Interviewer: What is the target, and where does the binder sit?

Designer: It is the [ribosomal protein bS18]-alanine N-acetyltransferase of Persephonella. The binder, a nanobody, sits against several strands and the neighboring loops and helices.

Interviewer: The target's sequence is: MKIKKKDLRIADFRQEYLPQVEEILKENFQYPWSSQKILSSNSFSVKKVVIYENKILGFFSGEIIFSEGSITMIAVKKEFQNKGIGSFIMDWFIKLTKEKGVKDIWLEVSEKNKKAIRFYEKLGFIVENVRKNYYRDGSDALIMRLPVNAW

The starting nanobody is: EVQLVESGGRLVRTGGSLRLSCAASGFTSSPYAMGWFRQAPGKEREVVAAISLSDDSTWHADSVKGRFTISRDNAKNTVYLQMNSLKPEDTAVYYCAATLGPGGFLLRWDYWGQGTQVTVSS

Predicted structure:
């Protein structure tokens, strides 16, 4: 199936999208977020979905607090992966953080997730630290940073 | 050894005020941020307020904004939570927490205190 990027849009997460987001997370993660965690929100929360032809193709959860941005979850519906949707979400979030005067974007990724690490490195993220035995499977978390001072 | 020790939790009437303190010791380098969390019976632990130790920027949850204020005393390595206009729904065990990473991931924190009970009665 071919995706027309002009037809992708970012929209606020809404409770009615919950079943579709749950399915996306279940197919992507061994330990998916609970419904309560997906629904949870604070004034620093940024929760969005990617919509294409009235279908939810992606979910984004991040934070903007102090002068920092972070990515806590990004997932794309499995059948639509490797079609630029992840980059679409990331480009949007980077733009949002620049508009809000954020200094750095942070994320944590399992040391075992080589595909995601390469994706983030291409965007300019660098490894700053490691949290040992951070995930349930015993893997370390790489703490990665992207400076967003674009000038 | 890193230690966070909360104090100040007690029984207080609706509309009352209370100040929680968190004394921090044993850090080899300053944490990135400190915060207050709470857990009511049968509920998940939730973040209440946070303060950046680099520039003293603060954040407060919507449920406590205007009523609770986080602050710190750098000279004493102490973080405070001033709680005003207390409501029965503020009843919880309050925990102090610290994070070493500037990652903005307030979902996971590296160090925790043992908690102090706050009870707000009618």
């Amino acid at each position: 199936m071919k995706i027309k990027k002009k037809d992708l849009r970012i929209a606020d997460f809404r409770q009615e999208y919950l079943p579709q987001v749950e399915e996306i997370l279940k197919e992507n993660f061994q330990y998916p977020w609970s419904s309560q965690k997906i629904l949870s929100s604070n004034s620093f929360s940024v929760k969005k979905v990617v919509i294409y032809e009235n279908k939810i193709l992606g979910f984004f959860s991040g934070e903007i607090i102090f002068s920092e941005g972070s990515i806590t979850m990004i997932a794309v519906k499995k059948e639509f992966q490797n079609k630029g949707i992840g980059s679409f979400i990331m480009d949007w979030f980077i733009k949002l953080t620049k508009e809000k005067g954020v200094k750095d974007i942070w994320l944590e990724v399992s040391e075992k997730n080589k595909k995601a690490i390469r994706f983030y490195e291409k965007l300019g993220f660098i490894v700053e630290n490691v949290r040992k035995n951070y995930y349930r499977d015993g893997s370390d978390a790489l703490i990665m940073r992207l400076p967003v001072n674009a000038w | 050894e890193v230690q966070l020790v909360e104090s100040g939790g007690r029984l207080v009437r609706t509309g009352g005020s209370l100040r929680l303190s968190c004394a921090a010791s044993g850090f080899t380098s300053s944490p990135y941020a400190m915060g207050w969390f709470r857990q009511a019976p049968g509920k998940e632990r939730e973040v209440v307020a946070a303060i950046s130790l680099s520039d003293d920027s603060t954040w407060h949850a919507d449920s406590v904004k205007g009523r609770f204020t986080i602050s710190r005393d750098n000279a004493k390595n102490t973080v405070y939570l001033q709680m005003n206009s207390l409501k029965p729904e503020d009843t919880a065990v309050y925990y102090c927490a610290a994070t070493l990473g500037p990652g903005g991931f307030l979902l996971r924190w590296d160090y925790w205190g043992q908690g102090t009970q706050v009870t707000v009665s009618s």

How should I read the results?

Designer: Every structure is a computer prediction, and every outcome is calculated from the modelled interface, not measured. Each round tests a swap against the baseline, the best design so far. Numbering is sequential along each chain, not by an antibody scheme.

Interviewer: In the binder's CDR3 loop, Leu106 rests on target Phe44 and Ile65, and its backbone hydrogen-bonds to target Glu63. Does L106F leave binding unchanged?

Designer: Yes, predicted binding is about the same, so leucine stays. Phenylalanine lies against all three residues but loses the hydrogen bond, while binder Trp59 reaches target Phe66. The gains and loss may cancel.

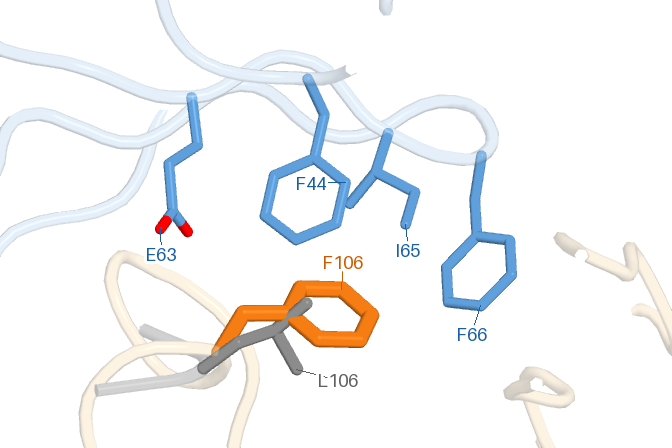
L106F, with the old side chain gray, the new one orange, and target Phe44, Glu63, Ile65 and Phe66 blue. Each close-up shows one of several predicted models, with close polar atoms joined by dashes; the text follows the consensus of the predictions, so the two can differ.

Interviewer: Gly104 in CDR3 grazes target Glu63 and Ser70. True or false: G104A would favor binding.

Designer: True in the prediction, and it becomes the baseline. Alanine also brushes target Thr72 and Glu108. Such light contacts explain little, though the methyl may fill a small gap or steady the loop.

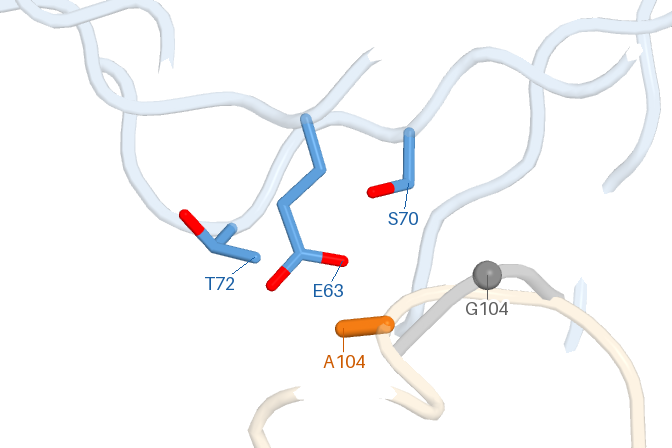
G104A beside target Glu63, Ser70 and Thr72.

Interviewer: Ala50 in CDR2 just reaches target Phe66. Is A50Y an improvement or a regression?

Designer: A large predicted regression. The variant cannot be placed reliably on the target, so its contacts are unknown. There may be no room for a ring.

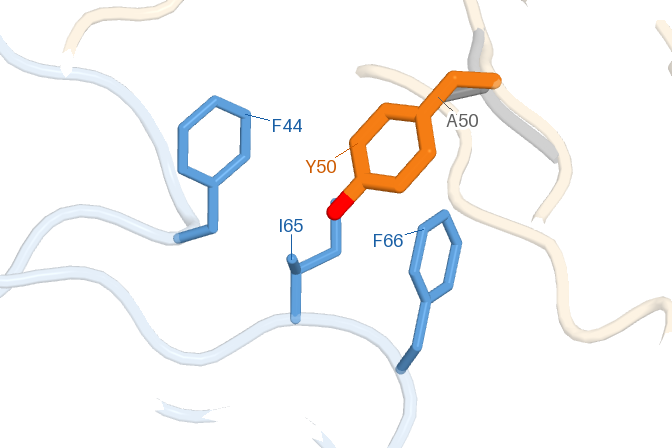
A50Y laid onto the earlier design's pose, with target Phe44, Ile65 and Phe66.

Interviewer: Gly101 in CDR3 skims target Arg131. Claim: G101N makes a better binder. Agree or disagree?

Designer: Disagree; it is computed to be about equal, and glycine stays. Asparagine only brushes target Asn129, apparently trading one faint contact for another.

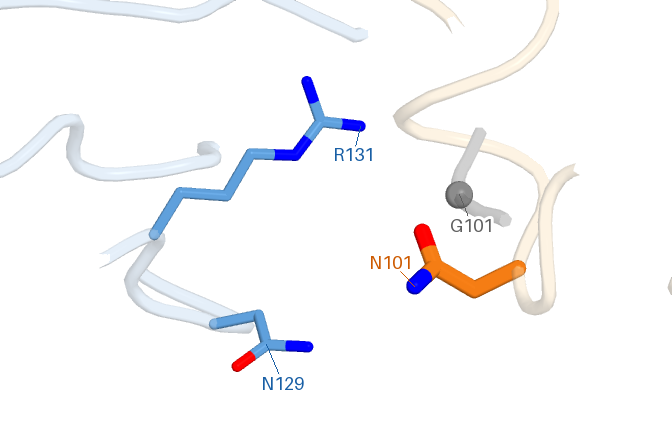
G101N near target Asn129 and Arg131.

Interviewer: Arg108 in CDR3 leans on target Tyr134, close to the like charge of target Arg131. Does R108I weaken binding?

Designer: Yes, it is predicted to. No dependable pose emerges, so contacts cannot tell us why. A greasy, branched side chain may suit this polar spot poorly.

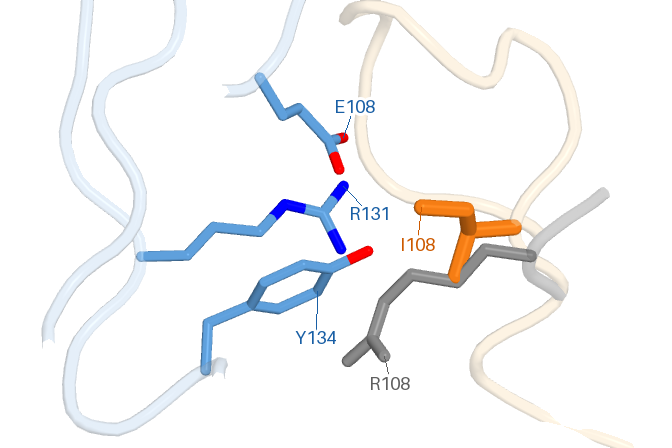
R108I laid onto the earlier design's pose, with target Glu108, Arg131 and Tyr134.

Interviewer: Back to binder Gly101 and its faint contact with target Arg131. Does G101F leave binding unchanged?

Designer: No, predicted binding goes up, and the swap joins the baseline. The ring settles against target Asn129, Arg131 and Ile143, probably covering surface that glycine and asparagine cannot. Elsewhere, binder Glu44 hydrogen-bonds to target Gln36, and binder Trp59 and Phe105 meet target Phe66 and Phe44 respectively, though binder Leu106 leaves target Ile65.

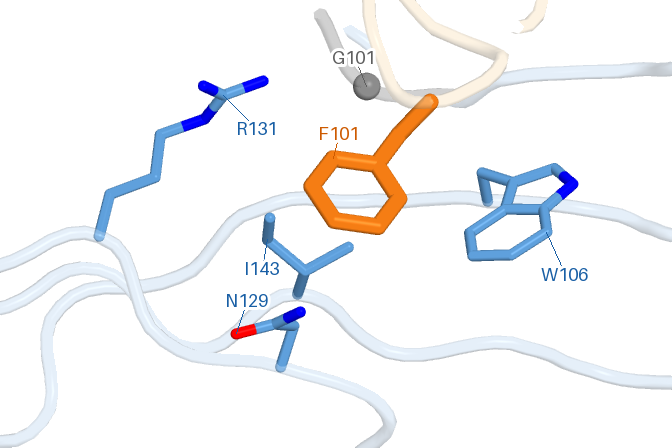
G101F with target Trp106, Asn129, Arg131 and Ile143.

Interviewer: Binder Arg108 now hydrogen-bonds to target Tyr134 as well as resting on it. True or false: R108N would favor binding.

Designer: False; modelled binding is essentially unaffected, so arginine stays. Asparagine hardly reaches that tyrosine, and binder Leu107 leaves target Thr72. Given isoleucine's result, polarity may matter more here than charge.

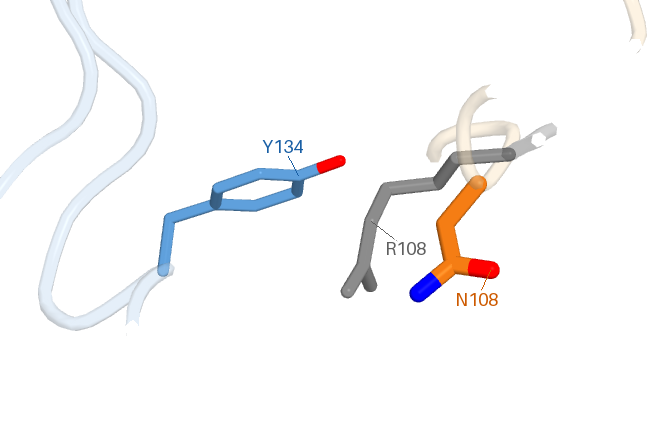
R108N beside target Tyr134.

Interviewer: Asp110 in CDR3 forms a salt bridge with target Arg131. Is D110Q an improvement or a regression?

Designer: A predicted regression. Glutamine still lies against that arginine, and binder Arg108 gains a backbone hydrogen bond to it, but neither seems to replace the charge pairing.

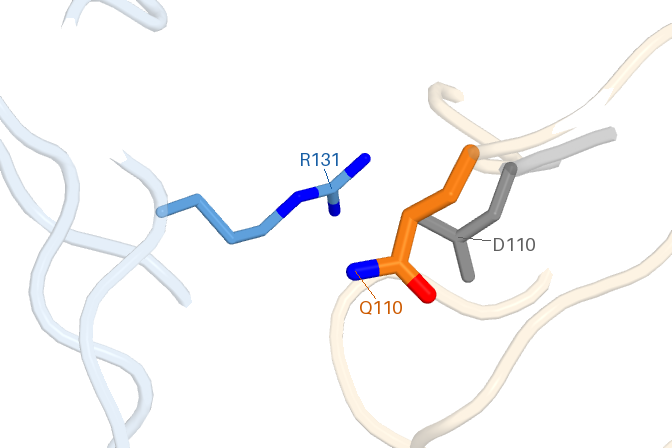
D110Q beside target Arg131.

Interviewer: Pro102 in CDR3 sits against target Glu68 and Trp106. Claim: P102R beats the baseline. Agree or disagree?

Designer: Disagree; it is expected to bind far worse. Arginine keeps both contacts and forms salt bridges with target Glu68 and Asp104, but the pose shifts. Despite some gains elsewhere, binder Phe101 leaves target Asn129, and binder Phe105 loses both target Phe44 and a backbone hydrogen bond to target Glu63. Proline's rigidity probably keeps its neighbors in place.

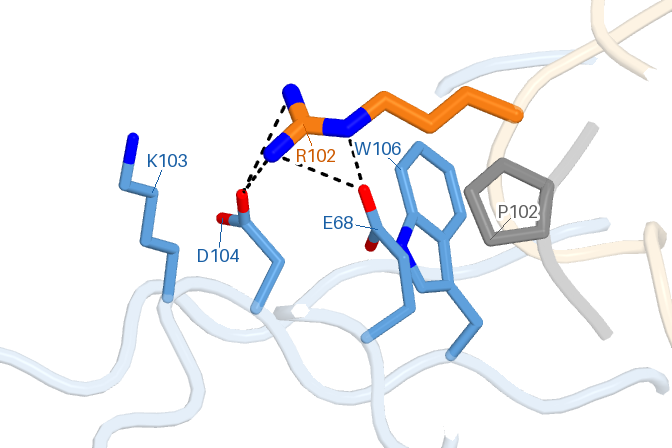
P102R with target Glu68, Lys103, Asp104 and Trp106.

Interviewer: Take the opposite charge at that proline, next to target Glu68 and Trp106. Does P102D weaken binding?

Designer: Yes, predicted binding falls sharply. Aspartate finds no lasting contact, and the pose moves again. Binder Trp59 loses target Phe66 and its hydrogen bond to target Ser43, and binder Glu44 loses its bond to target Gln36. Repulsion from target Glu68 may compound the loss of proline.

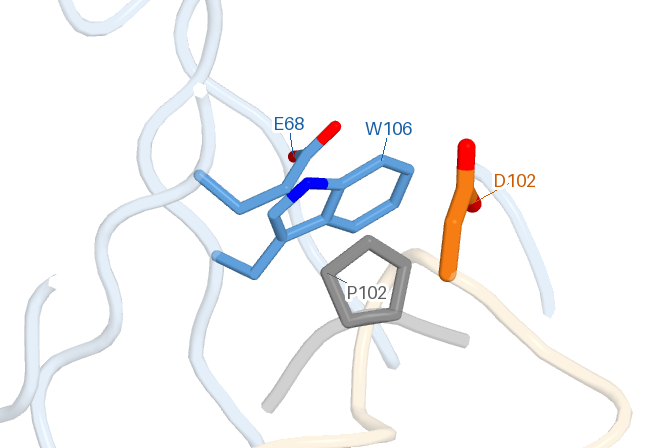
P102D with target Glu68 and Trp106.

Interviewer: Leu107 in CDR3 nestles against target Trp33, Lys37 and Thr72. Does L107Q leave binding unchanged?

Designer: Yes, roughly unchanged in the prediction, and leucine stays. Glutamine merely grazes target Glu63, so the contacts do not explain why the lost packing is tolerated.

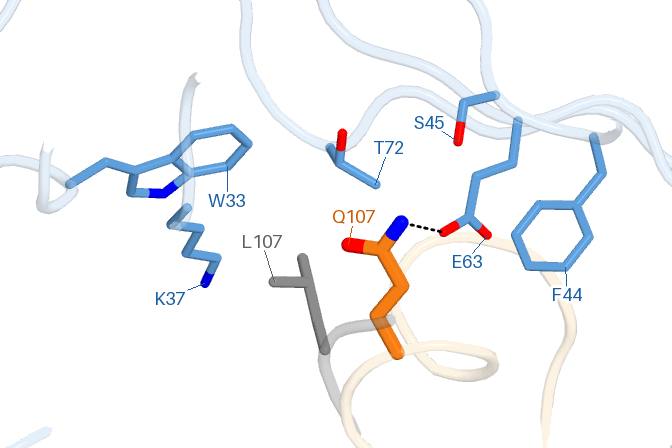
L107Q with target residues including Trp33, Lys37, Glu63 and Thr72.

Interviewer: Binder Leu106 now touches target Phe44 and keeps its backbone bond to target Glu63. True or false: L106S would favor binding.

Designer: True, as modelled, and this is the new baseline. Serine keeps both interactions and adds a side-chain hydrogen bond to that glutamate, which neither leucine nor phenylalanine can offer. That plausibly explains the gain. Binder Phe101 also reaches target Trp106, while binder Glu44 releases target Gln36.

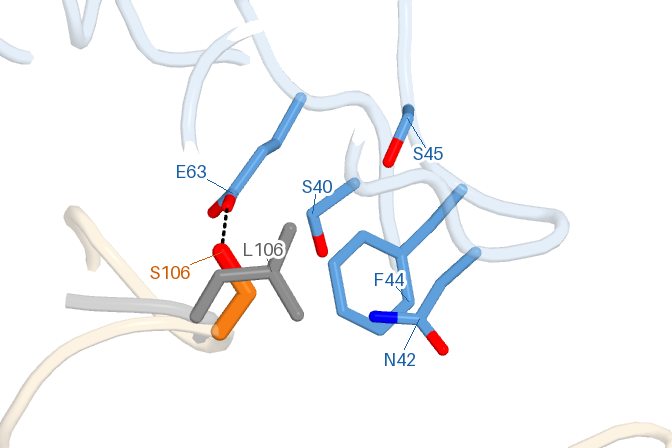
L106S among target Ser40, Asn42, Phe44, Ser45 and Glu63.

Interviewer: Binder Pro102 still rests on target Glu68 and Trp106. Is P102M an improvement or a regression?

Designer: A computed regression. Methionine touches the same residues, and binder Tyr32 even gains a hydrogen bond to target Glu68. The contacts do not account for the drop, which again suggests that proline shapes the loop.

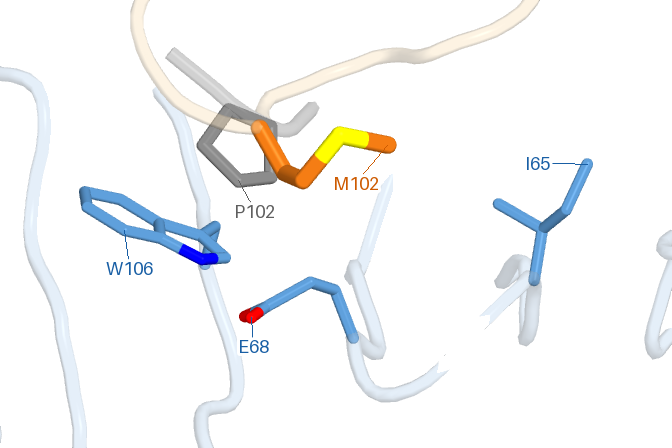
P102M with target Ile65, Glu68 and Trp106.

Interviewer: Ala33 in CDR1 has no consistent contact with the target. Claim: A33V binds better. Agree or disagree?

Designer: Disagree; it is predicted to bind worse. Valine does reach target Phe66, but its branched side chain may crowd that ring or the binder's own loops.

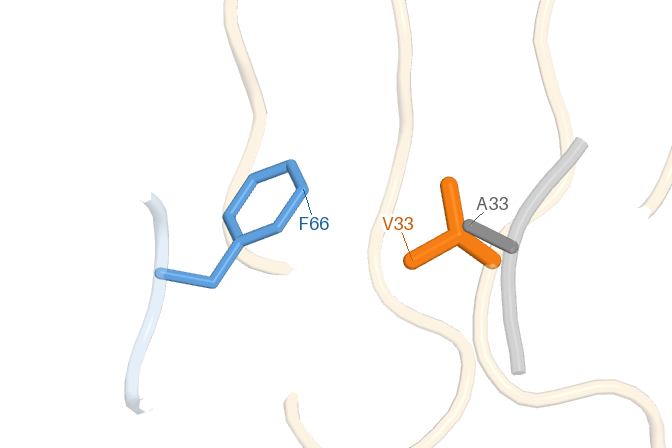
A33V beside target Phe66.

Interviewer: Tyr32 in CDR1 lies against target Phe66 and Glu68. Does Y32R weaken binding?

Designer: Yes, according to the prediction. Arginine forms a salt bridge with target Glu68, and binder Arg108 forms one with target Glu108, but position 32 loses target Phe66. The aromatic packing seems worth more than those charge pairs.

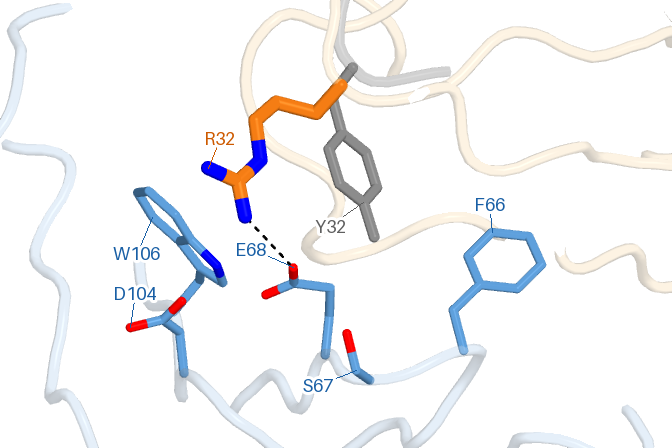
Y32R with target Phe66, Ser67, Glu68, Asp104 and Trp106.

Interviewer: Binder Ser106 touches target Phe44 and holds target Glu63 through backbone and side chain. Does S106F leave binding unchanged?

Designer: No, predicted binding goes down. Phenylalanine only skims the glutamate, binder Phe101 leaves target Trp106, and binder Phe105 leaves target Phe44. The ring matches leucine in the first round, but here it removes serine's extra hydrogen bond, a likely part of the cost.

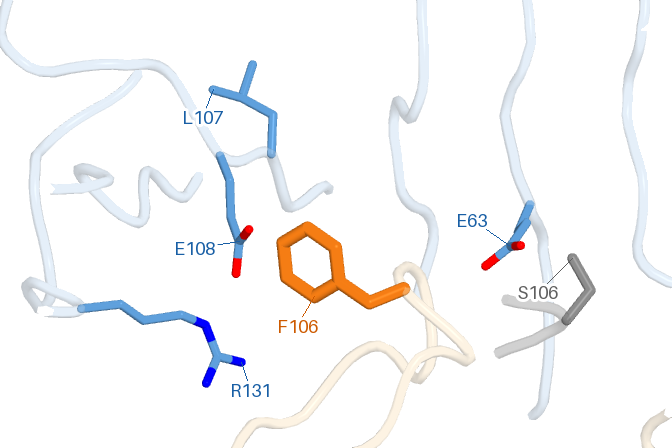
S106F, with the old binder laid onto the new pose, near target Glu63, Leu107, Glu108 and Arg131.

Interviewer: Which design ranks highest overall?

Designer: The one carrying G104A, G101F and L106S. Its predicted binding is far better than the start's, with moderate confidence in the modelled interface.

Its sequence is: EVQLVESGGRLVRTGGSLRLSCAASGFTSSPYAMGWFRQAPGKEREVVAAISLSDDSTWHADSVKGRFTISRDNAKNTVYLQMNSLKPEDTAVYYCAATLFPGAFSLRWDYWGQGTQVTVSS

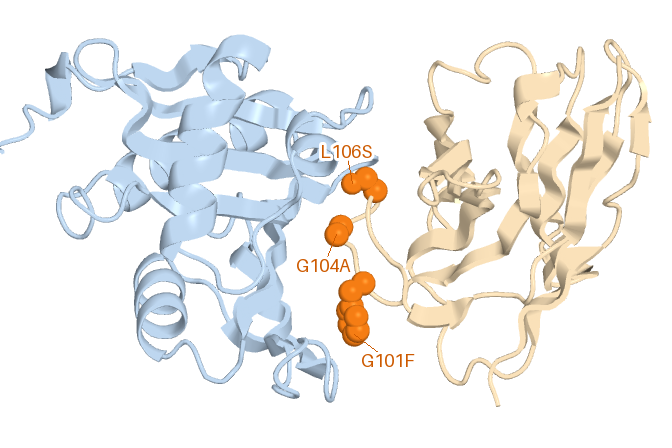
The whole final complex, with the target pale blue, the binder pale orange, and the side chains that differ from the start as orange spheres.

Interviewer: So what does this target want from a binder?

Designer: The predictions favor covering the target's hydrophobic Phe44, Ile65 and Phe66 with the binder's aromatic Tyr32, Trp59 and Phe105, supported by its Val47, Ser52 and Ser57.

In CDR3, they favor an aromatic ring at 101 against target Trp106, Asn129 and Ile143, proline at 102, and alanine over glycine at 104. Position 106 does best with a small hydrogen-bond donor for target Glu63, and 110 with a negative charge for target Arg131. Binder positions 107 and 108 tolerate glutamine and asparagine respectively.

On the binder, the predictions argue against extra bulk at 33 or 50, isoleucine at 108, and giving up Pro102 or Tyr32, even for a new salt bridge.